Designing a nanobody against ENPP4

How can one binder suit both a greasy, aromatic pocket and the charged surface around it? Nonpolar side chains benefit from leaving water, while polar ones need new partners to replace the water they lose. That is the problem at this site on human ENPP4 (UniProt Q9Y6X5). All structures and binding effects here come from computation, not experiment.

Target sequence: LPPKLLLVSFDGFRADYLKNYEFPHLQNFIKEGVLVEHVKNVFITKTFPNHYSIVTGLYEESHGIVANSMYDAVTKKHFSDSNDKDPFWWNEAVPIWVTNQLQENRSSAAAMWPGTDVPIHDTISSYFMNYNSSVSFEERLNNITMWLNNSNPPVTFATLYWEEPDASGHKYGPEDKENMSRVLKKIDDLIGDLVQRLKMLGLWENLNVIITSDHGMTQCSQDRLINLDSCIDHSYYTLIDLSPVAAILPKINRTEVYNKLKNCSPHMNVYLKEDIPNRFYYQHNDRIQPIILVADEGWTIVLNESSQKLGDHGYDNSLPSMHPFLAAHGPAFHKGYKHSTINIVDIYPMMCHILGLKPHPNNGTFGHTKCLLVDQWCI

Starting nanobody: EVQLVESGGGLVQPGGSLRLSCAASGFTFDDYAMSWVRQAPGKGLEWVADIYQDGSEKYYVDSVKGRFTISRDNAKKSLYLQMNSLRAEDTAVYYCAKESYDWLTGYSFDYRGQGTLVTVSS

Modelled complex:
Amino acid sequence: LPPKLLLVSFDGFRADYLKNYEFPHLQNFIKEGVLVEHVKNVFITKTFPNHYSIVTGLYEESHGIVANSMYDAVTKKHFSDSNDKDPFWWNEAVPIWVTNQLQENRSSAAAMWPGTDVPIHDTISSYFMNYNSSVSFEERLNNITMWLNNSNPPVTFATLYWEEPDASGHKYGPEDKENMSRVLKKIDDLIGDLVQRLKMLGLWENLNVIITSDHGMTQCSQDRLINLDSCIDHSYYTLIDLSPVAAILPKINRTEVYNKLKNCSPHMNVYLKEDIPNRFYYQHNDRIQPIILVADEGWTIVLNESSQKLGDHGYDNSLPSMHPFLAAHGPAFHKGYKHSTINIVDIYPMMCHILGLKPHPNNGTFGHTKCLLVDQWCI
Amino acid sequence: EVQLVESGGGLVQPGGSLRLSCAASGFTFDDYAMSWVRQAPGKGLEWVADIYQDGSEKYYVDSVKGRFTISRDNAKKSLYLQMNSLRAEDTAVYYCAKESYDWLTGYSFDYRGQGTLVTVSS
């Protein structure tokens, strides 16, 4: 009887891929549901910050996952692939699966979403997979559908994460039409498999499904490098994160480090923390470093002269290339409705509404998404 | 622990062919996509080709498409690159790489071997 929601992320799925490539299965999903053509994500436009913003409704400065690589000046802790499961990093917010499973007769399941394998506020997702990129989409789908269909108390909120097209976008670049076309066709086939499996298991008619992503991808080039070592001696700072948003912890006077960096490249903006543009909502957290460097779209900050990536993300969140999409289907959603733009933080209060959960204080605006929902007046 | 040993490079005239090999050990070869990357003198690393774990999908950079063929033999834990119609711009040290993706640190190549030099010169 309680409403159920499956939240699916295909990492790095740029919004305009929908217009530039063929997606028969995803287009059928959209035709029977809703589409938001552009989702304005949070700055920086990286995987962990944006996945946590989706499930908390908060900007990064408020939820504390401010990048994929972080340093907390108060505790002297470094966030990295060896300690990303320390609850310390995640406890500045309450993600939706925690709120959901604390309700009577509800549980949550995760087939790999950032944070779902962490005991946030001493609460870990009721069912979860530890992250392992070698686990096939089919196995992730098998686990999530088994939990949705067979759990007591029932799973009412579930997540499913897939690494593509982000991995291939980095490797080939979004402008490689031949390679990206083949990658995106495979993703469309996986969406077809997802829908078919839900139908075969009798879940499709009563399950709300959101398919979205965290960010897009832009083309990079060996001709567009910013060599940081040619501008400043590395002994003057500690590097917390490198590209395309570098996080700089000065070892000498901050103004002196700033002045050495200010004229390093015309293709990079250098900000003192207090001068970071207000539109980024990226200032009020101790994990944001005293100086950040923001490369122009398609430029890569390096310590040497080489880069292996042909595509990257993390740039200014006003750039259309950084924006994902959102599609949804299920009893809560209209059929055949298209909407132009929402903010990524708007997804959280919408999901809370669908699940009958009271949202924690957040930065989302329910009114931005109410036109997607059958139980709301769209005026 | 991961070991990748490249071989098969050499001097060849334009239009010639070479077949590169890579012997892999220290990891479960069948679990990982594999790549060839190359580094021309004074240049950065360039991805050349990759192949899915089971050999079902193969991808190439535009500059080698139609000339190079990547393949793998999972029983022998070996990766291959057949290079035909070689050009002067193909001159580089070629490295075999284990592909890794982590949702936090992103996509990376593990190329720990010495590489094998291919020189295309008339």
């Amino acid at each position: 009887l309680p409403p159920k929601l499956l939240l699916v992320s295909f990492d790095g799925f740029r919004a305009d891929y929908l217009k530039n490539y063929e997606f028969p299965h995803l287009q059928n999903f959209i035709k029977e549901g809703v589409l938001v053509e552009h989702v304005k994500n949070v700055f920086i436009t990286k995987t962990f910050p944006n996945h946590y913003s989706i499930v908390t409704g908060l900007y990064e400065e408020s939820h504390g996952i401010v990048a994929n690589s972080m340093y907390d000046a108060v505790t002297k802790k470094h966030f990295s692939d060896s300690n990303d499961k320390d609850p310390f990093w995640w406890n500045e917010a309450v993600p939706i699966w925690v709120t959901n499973q604390l309700q009577e007769n509800r549980s949550s399941a995760a087939a790999m979403w950032p944070g779902t394998d962490v005991p946030i506020h001493d609460t870990i997702s009721s069912y979860f997979m530890n992250y392992n990129s070698s686990v096939s989409f089919e196995e992730r789908l098998n686990n999530i559908t088994m939990w949705l269909n067979n759990s007591n108390p029932p799973v009412t909120f579930a997540t499913l994460y897939w690494e593509e097209p982000d991995a291939s976008g980095h490797k080939y670049g979004p402008e490689d039409k031949e390679n990206m076309s083949r990658v995106l066709k495979k993703i469309d086939d996986l969406i077809g498999d997802l829908v078919q499996r839900l139908k075969m298991l009798g879940l499709w008619e009563n399950l709300n499904v959101i398919i979205t992503s965290d960010h897009g991808m832009t083309q990079c080039s060996q001709d567009r490098l910013i060599n940081l070592d040619s501008c400043i001696d590395h002994s003057y700072y500690t590097l917390i994160d490198l590209s395309p948003v570098a996080a700089i912890l000065p070892k000498i006077n901050r103004t002196e480090v700033y002045n050495k960096l200010k004229n390093c490249s015309p293709h990079m903006n250098v900000y003192l923390k207090e001068d970071i543009p207000n539109r980024f909502y990226y200032q009020h957290n101790d994990r944001i470093q005293p100086i950040i460097l923001v490369a122009d779209e398609g430029w890569t900050i390096v310590l040497n002269e080489s880069s292996q990536k042909l595509g990257d993300h993390g740039y200014d969140n006003s750039l259309p290339s950084m924006h994902p999409f959102l599609a949804a289907h299920g009893p809560a959603f209209h059929k055949g409705y298209k909407h132009s733009t929402i903010n990524i933080v708007d997804i959280y209060p919408m999901m809370c509404h669908i699940l009958g959960l009271k949202p924690h204080p957040n930065n989302g605006t329910f009114g931005h998404t109410k036109c997607l929902l059958v139980d709301q007046w769209c005026i | 622990e991961v070991q990748l040993v490249e071989s098969g490079g050499g001097l060849v005239q334009p239009g010639g062919s070479l077949r590169l090999s890579c012997a892999a050990s220290g990891f479960t070869f069948d679990d990982y996509a594999m790549s060839w990357v190359r580094q021309a003198p004074g240049k950065g690393l360039e991805w050349v080709a990759d192949i899915y774990q089971d050999g079902s999908e193969k991808y190439y950079v535009d500059s080698v498409k139609g000339r190079f063929t990547i393949s793998r033999d999972n029983a022998k834990k070996s990766l291959y690159l057949q290079m035909n119609s070689l050009r002067a711009e193909d001159t580089a040290v070629y490295y075999c790489a284990k592909e890794s993706y982590d949702w936090l640190t992103g996509y990376s190549f593990d190329y720990r071997g010495q590489g094998t030099l291919v020189t295309v010169s008339s």

Numbering is sequential along each chain and follows no antibody scheme. The nanobody's CDR3 loop reaches toward target Phe48 and Tyr131, while CDR2 and nearby framework residues lie along the helices bearing target Lys171, Tyr172 and Arg182. Each trial makes swaps in the current lead, the best nanobody so far, and is compared with it.

Trial 1. What happens when CDR3 takes two swaps, tyrosine 101 to methionine and tryptophan 103 to proline? The tyrosine lies against target Glu163, Asp166 and Ala167, hydrogen-bonding to Asp166 and, through its backbone, Ser133. The tryptophan sits in a pocket of target Phe48, Met112, Trp113, Pro114, Tyr131 and Tyr161. Prediction: computed binding goes down sharply, and the starting design stays. No reliable bound arrangement emerges, so the new contacts are unknown. Losing two aromatic rings is a plausible cause, and proline may also distort the loop.

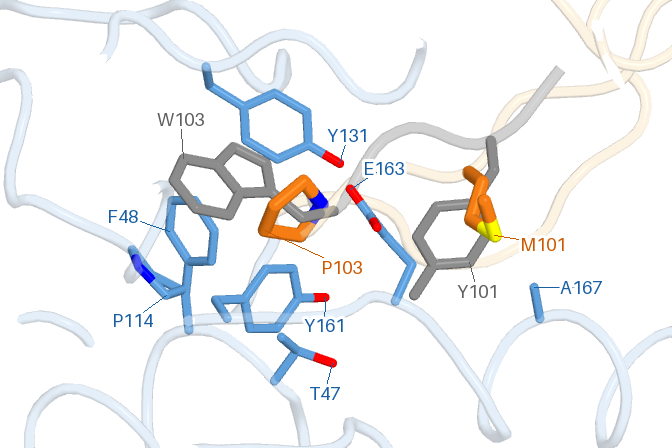
Tyrosine 101 to methionine and tryptophan 103 to proline, with old side chains gray, new ones orange, and target residues including Phe48, Tyr131 and Glu163 blue. In every panel, a dashed line is a polar contact in that particular model; the text goes by what most predictions agree on, which may be fewer bonds.

Trial 2. How does tryptophan 103 to isoleucine fare alone, keeping a nonpolar side chain in that pocket? Prediction: the swap is expected to impair binding severely and is dropped. Isoleucine touches target Phe48, Tyr131 and Tyr161 but misses Met112, Trp113 and Pro114. Being greasy seems insufficient here, and the pocket probably favors the reach and flat face of tryptophan's double ring.

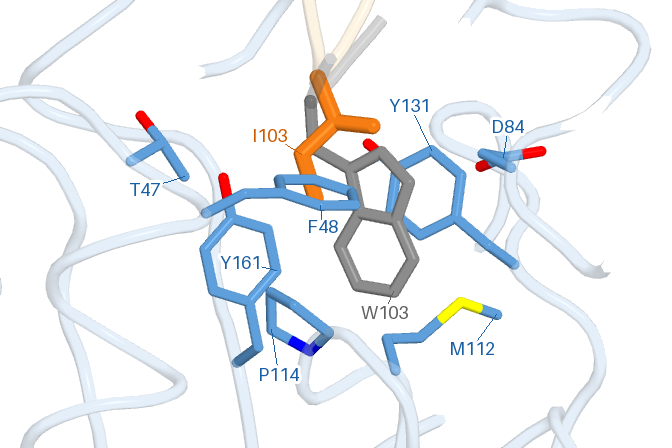
Tryptophan 103 to isoleucine among target Phe48, Met112, Pro114, Tyr131 and Tyr161.

Trial 3. What about aspartate 102 to asparagine, leucine 104 to glutamine and phenylalanine 109 to tyrosine, all in CDR3? The aspartate grazes target Asp81 and Tyr131, and the phenylalanine rests on target Gln308. The leucine meets target Phe48, Asn68, Phe79, Ser80, Asp81 and Asp84. Prediction: computed binding holds about level, so the current lead stands. Glutamine adds hydrogen bonds to the target backbone at Asn68 and Asp81 but leaves Phe79 and Asp84, while the other two positions keep their neighbors. New bonds and lost packing may cancel.

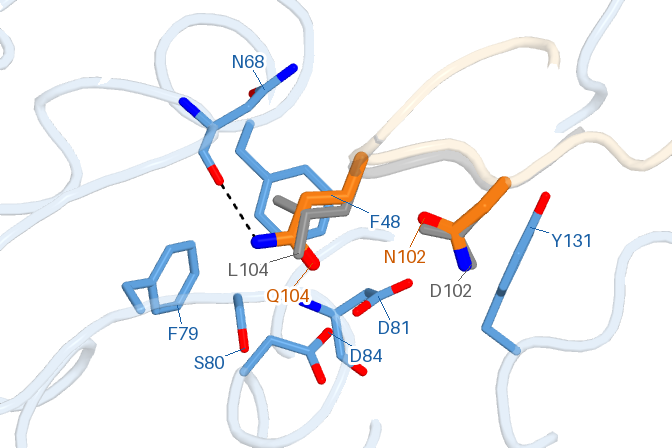
Leucine 104 to glutamine and aspartate 102 to asparagine near target Phe48, Asn68, Asp81 and Tyr131.

Trial 4. What if tyrosine 32 to serine in CDR1 and tyrosine 52 to tryptophan in CDR2 accompany the pocket swap, tryptophan 103 to isoleucine? Neither tyrosine has a lasting contact with the target. Prediction: the set is predicted to be harmful and is discarded. Binder Trp52 hydrogen-bonds to target Tyr172 and leans on Lys186, but isoleucine again misses target Met112 and Trp113. The underfilled pocket probably outweighs anything gained elsewhere.

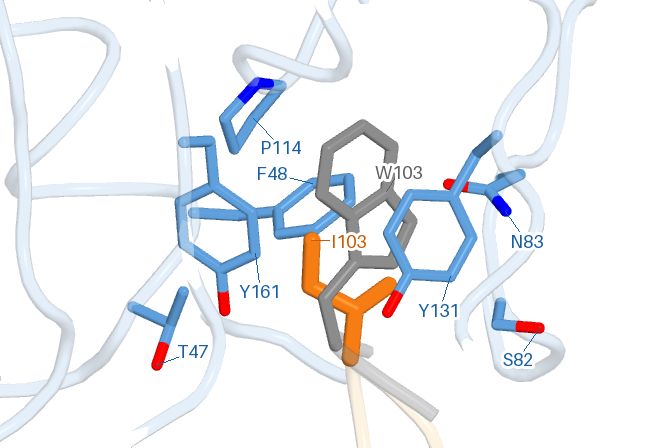
Tryptophan 103 to isoleucine beside target Phe48, Pro114, Tyr131 and Tyr161.

Trial 5. Which way does binding move with leucine 104 to glutamine and tyrosine 107 to phenylalanine in CDR3? The leucine lies among target Phe48, Asn68 and the loop around Asp81, and the tyrosine lies against target Lys171. Prediction: computed binding goes up, and this becomes the current lead. Glutamine hydrogen-bonds to the target backbone at Asn68, Asp81 and Ser82 while still touching Phe48 and Phe79. Phenylalanine stays on target Lys171. An amide plausibly suits exposed loop backbone, but the same glutamine was part of a neutral set in trial 3, so neither swap can take sole credit.

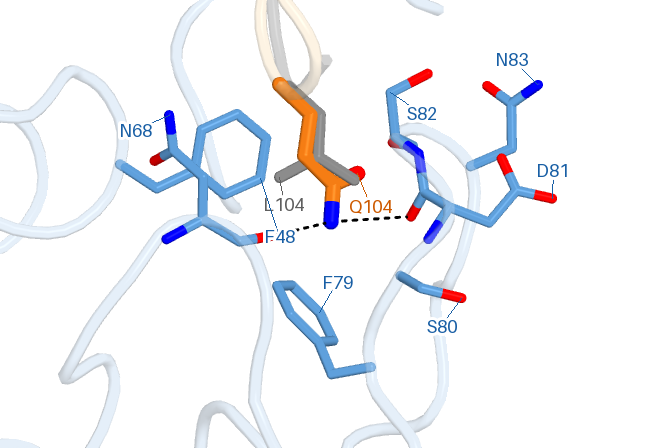
Leucine 104 to glutamine with target Phe48, Asn68, Phe79, Asp81 and Ser82.

Trial 6. What follows from shortening three side chains: glutamate 57 to aspartate and tyrosine 59 to threonine in CDR2, and glutamate 99 to aspartate in CDR3? Binder Glu57 forms salt bridges with target Arg182 and Lys186, as binder Glu99 does with target Lys171. The tyrosine spans target Tyr172, Asn179, Arg182 and Val183. Prediction: computed binding goes down, and none is kept. The salt bridges survive, but threonine, although hydrogen-bonded to target Tyr172, no longer reaches Asn179 or Val183. Lost ring packing is a likely cause, though the swaps are not tested separately.

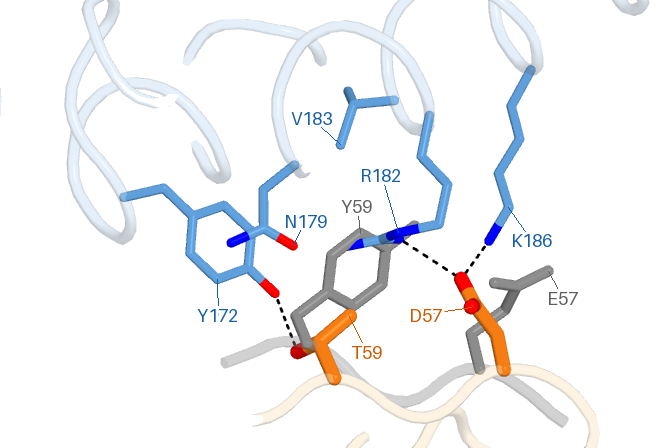
Tyrosine 59 to threonine and glutamate 57 to aspartate facing target Tyr172, Asn179, Arg182 and Lys186.

Trial 7. How do tyrosine 52 to tryptophan, phenylalanine 109 to tyrosine and tyrosine 111 to histidine work together? In the current lead, Tyr52 touches target Lys186, and Phe109 meets target Lys171 and Gln308. Binder Tyr111, at the end of CDR3, only brushes target Gln308. Prediction: they are expected to improve binding slightly, and all three carry forward. Tryptophan adds a hydrogen bond to target Tyr172 and keeps Lys186. The new tyrosine stays against target Gln308, while histidine finds no regular partner. The added bond may explain the small gain, but its share is uncertain.

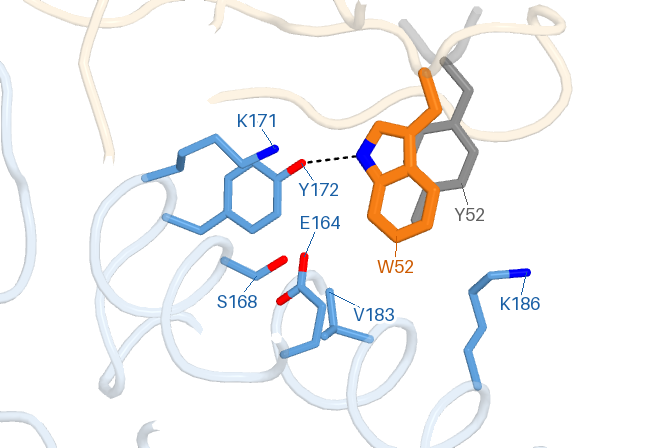
Tyrosine 52 to tryptophan near target Lys171, Tyr172 and Lys186.

Trial 8. What comes of aspartate 102 to asparagine, glutamine 104 to lysine and tyrosine 109 to phenylalanine? The aspartate skims target Tyr131, and the tyrosine touches target Gln308. The glutamine meets target Phe48 and Phe79 and bonds to the backbone of Asn68. Prediction: the set is predicted to be harmless but no help, and is not adopted. Lysine trades that side-chain bond for salt bridges with target Asp81 and Asp84, while the other positions change little. These target loops may accept either kind of polar partner.

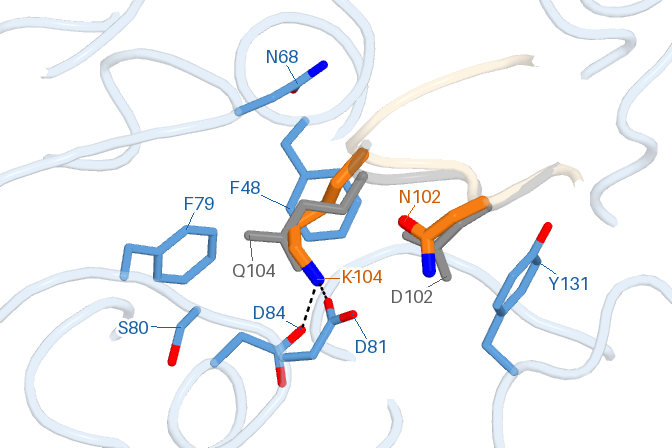
Glutamine 104 to lysine and aspartate 102 to asparagine near target Asn68, Asp81, Asp84 and Tyr131.

Trial 9. Do lysine 98 to arginine and threonine 105 to arginine make a difference? Neither CDR3 residue consistently touches the target. Prediction: computed binding is essentially unchanged, and the current lead remains. Binder Arg98 finds no partner. Binder Arg105 forms a salt bridge with target Asp81, but binder Asp102 also lies near that negative charge. Repulsion, or the cost of pulling charges out of water, may offset the bridge.

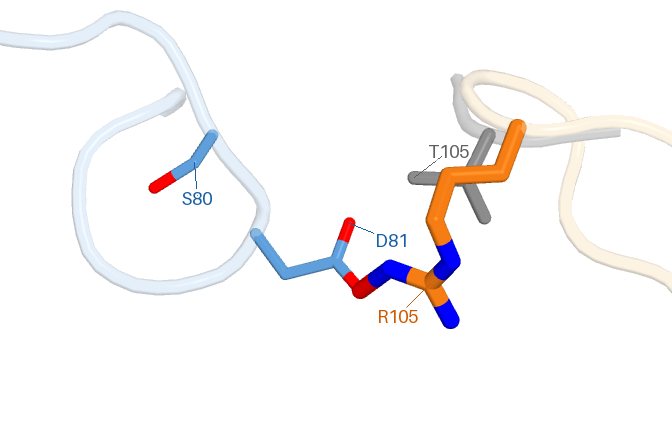
Threonine 105 to arginine beside target Ser80 and Asp81.

Trial 10. What if threonine 105 to arginine is paired with aspartate 54 to serine in CDR2? Both old residues lack a stable target contact. Prediction: computed binding goes up slightly, and both swaps join the current lead. Serine has no lasting partner and arginine merely grazes target Ser80, so the contacts do not explain the gain.

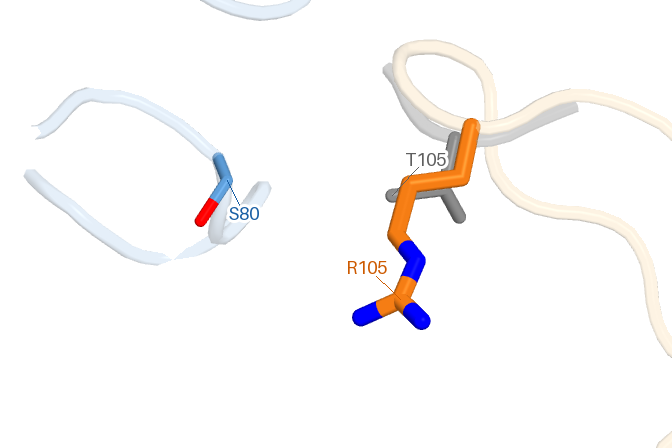
Threonine 105 to arginine beside target Ser80.

Trial 11. How does the design respond to alanine 33 to aspartate in CDR1, with lysine 98 to arginine and aspartate 102 to asparagine? Of the old residues, only the aspartate engages the target, now through a hydrogen bond to Ser82. Prediction: computed binding hardly moves, and the swaps are set aside. Binder Asp33 gains a salt bridge with target Lys171, but binder Asn102 and Gln104 lose their bonds to target Ser82. These changes may balance, especially as that lysine already has acidic partners.

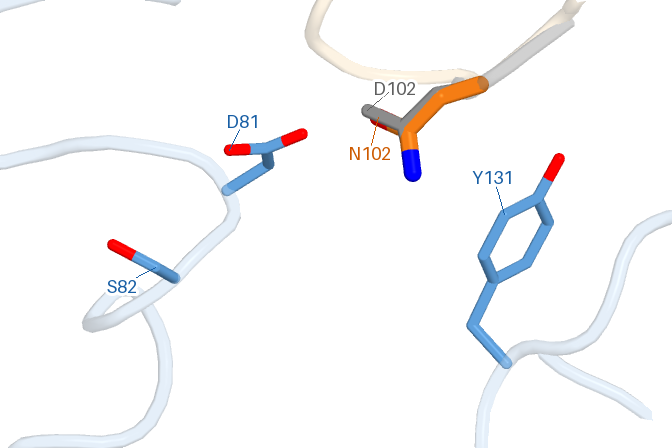
Aspartate 102 to asparagine with target Asp81, Ser82 and Tyr131.

Trial 12. What does tryptophan 103 to valine do? The tryptophan still spans its pocket, and its backbone hydrogen-bonds to target Tyr131. Prediction: the swap is predicted to impair binding, so tryptophan stays. Valine retains the backbone bond and touches target Phe48, Tyr131 and Tyr161, but falls short of Met112, Trp113 and Pro114. Like isoleucine, it is probably too small for the space.

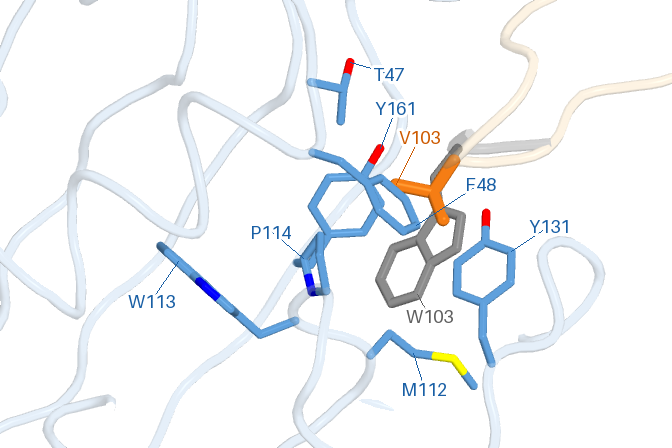
Tryptophan 103 to valine among target Phe48, Met112, Trp113, Pro114, Tyr131 and Tyr161.

Trial 13. Where do lysine 98 to arginine, aspartate 102 to asparagine and tyrosine 109 to phenylalanine take the design? The lysine has no regular target partner, the aspartate bonds to target Ser82, and the tyrosine rests on target Gln308. Prediction: computed binding stays about the same, and the current lead is retained. Binder Arg98 remains unengaged, and phenylalanine keeps target Gln308. Bonds to target Ser82 disappear while binder Arg105 pairs with target Asp81, possibly an even trade.

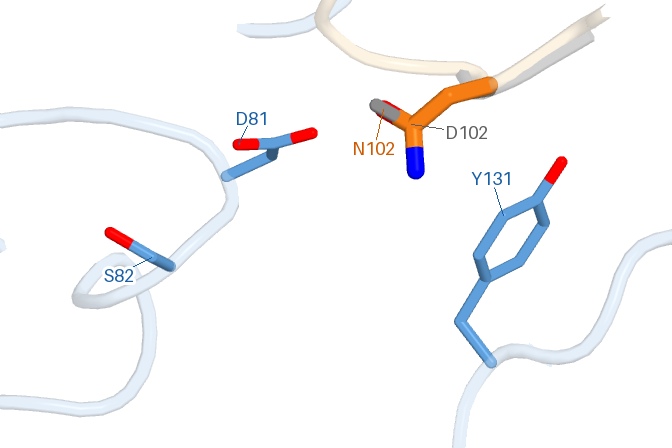
Aspartate 102 to asparagine near target Asp81, Ser82 and Tyr131.

Trial 14. What is the effect of tyrosine 101 to methionine with phenylalanine 107 to glutamine? The tyrosine hydrogen-bonds to target Ser133 and Asp166 and lies against Glu163 and Ala167. The phenylalanine covers target His170 and Lys171. Prediction: computed binding goes down steeply, and both are rejected. The nanobody shifts on the target. Methionine touches target Trp162, Glu163, Glu164 and Ala167 but makes neither hydrogen bond, glutamine holds no contact, and binder Trp103 slips off target Phe48. The two rings may brace CDR3, although their separate roles are unresolved.

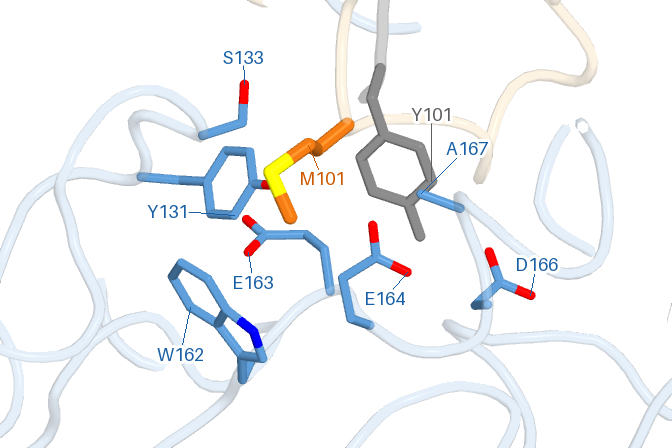
Tyrosine 101 to methionine near target Ser133, Trp162, Glu163, Asp166 and Ala167.

The best design overall comes from trial 10 and is predicted to bind far better than the start. It carries Trp52, Ser54, Gln104, Arg105, Phe107, Tyr109 and His111.

Final sequence: EVQLVESGGGLVQPGGSLRLSCAASGFTFDDYAMSWVRQAPGKGLEWVADIWQSGSEKYYVDSVKGRFTISRDNAKKSLYLQMNSLRAEDTAVYYCAKESYDWQRGFSYDHRGQGTLVTVSS

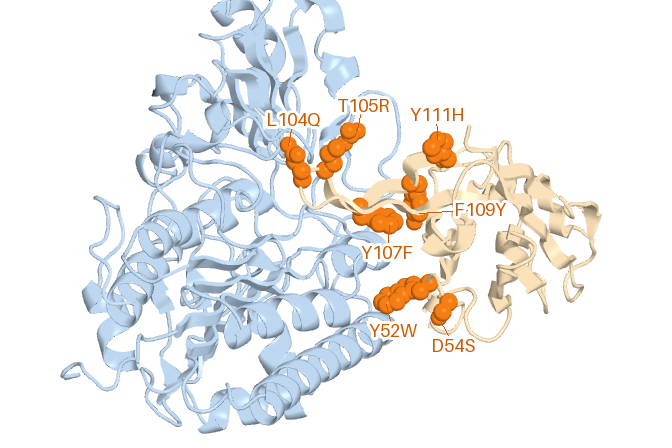
The whole final complex, with the target pale blue, the binder pale orange and side chains that differ from the start as orange spheres.

What does this target want? The predictions most clearly favor tryptophan at binder position 103, filling the pocket lined by target Phe48, Trp113 and Tyr161. On the less direct evidence of combined swaps, they favor tyrosines at binder positions 59 and 101 and an aromatic ring at 107, all lying against target helices. Position 104 suits a long hydrogen-bond donor such as glutamine or lysine, tryptophan at 52 may add a little, and 109 accepts phenylalanine or tyrosine. Acidic side chains at binder positions 50, 57 and 99 complement the positive patch of target Lys171, Arg182 and Lys186. The predictions argue against trading the central aromatic rings for smaller or more flexible side chains, and against assuming that an extra salt bridge will strengthen binding.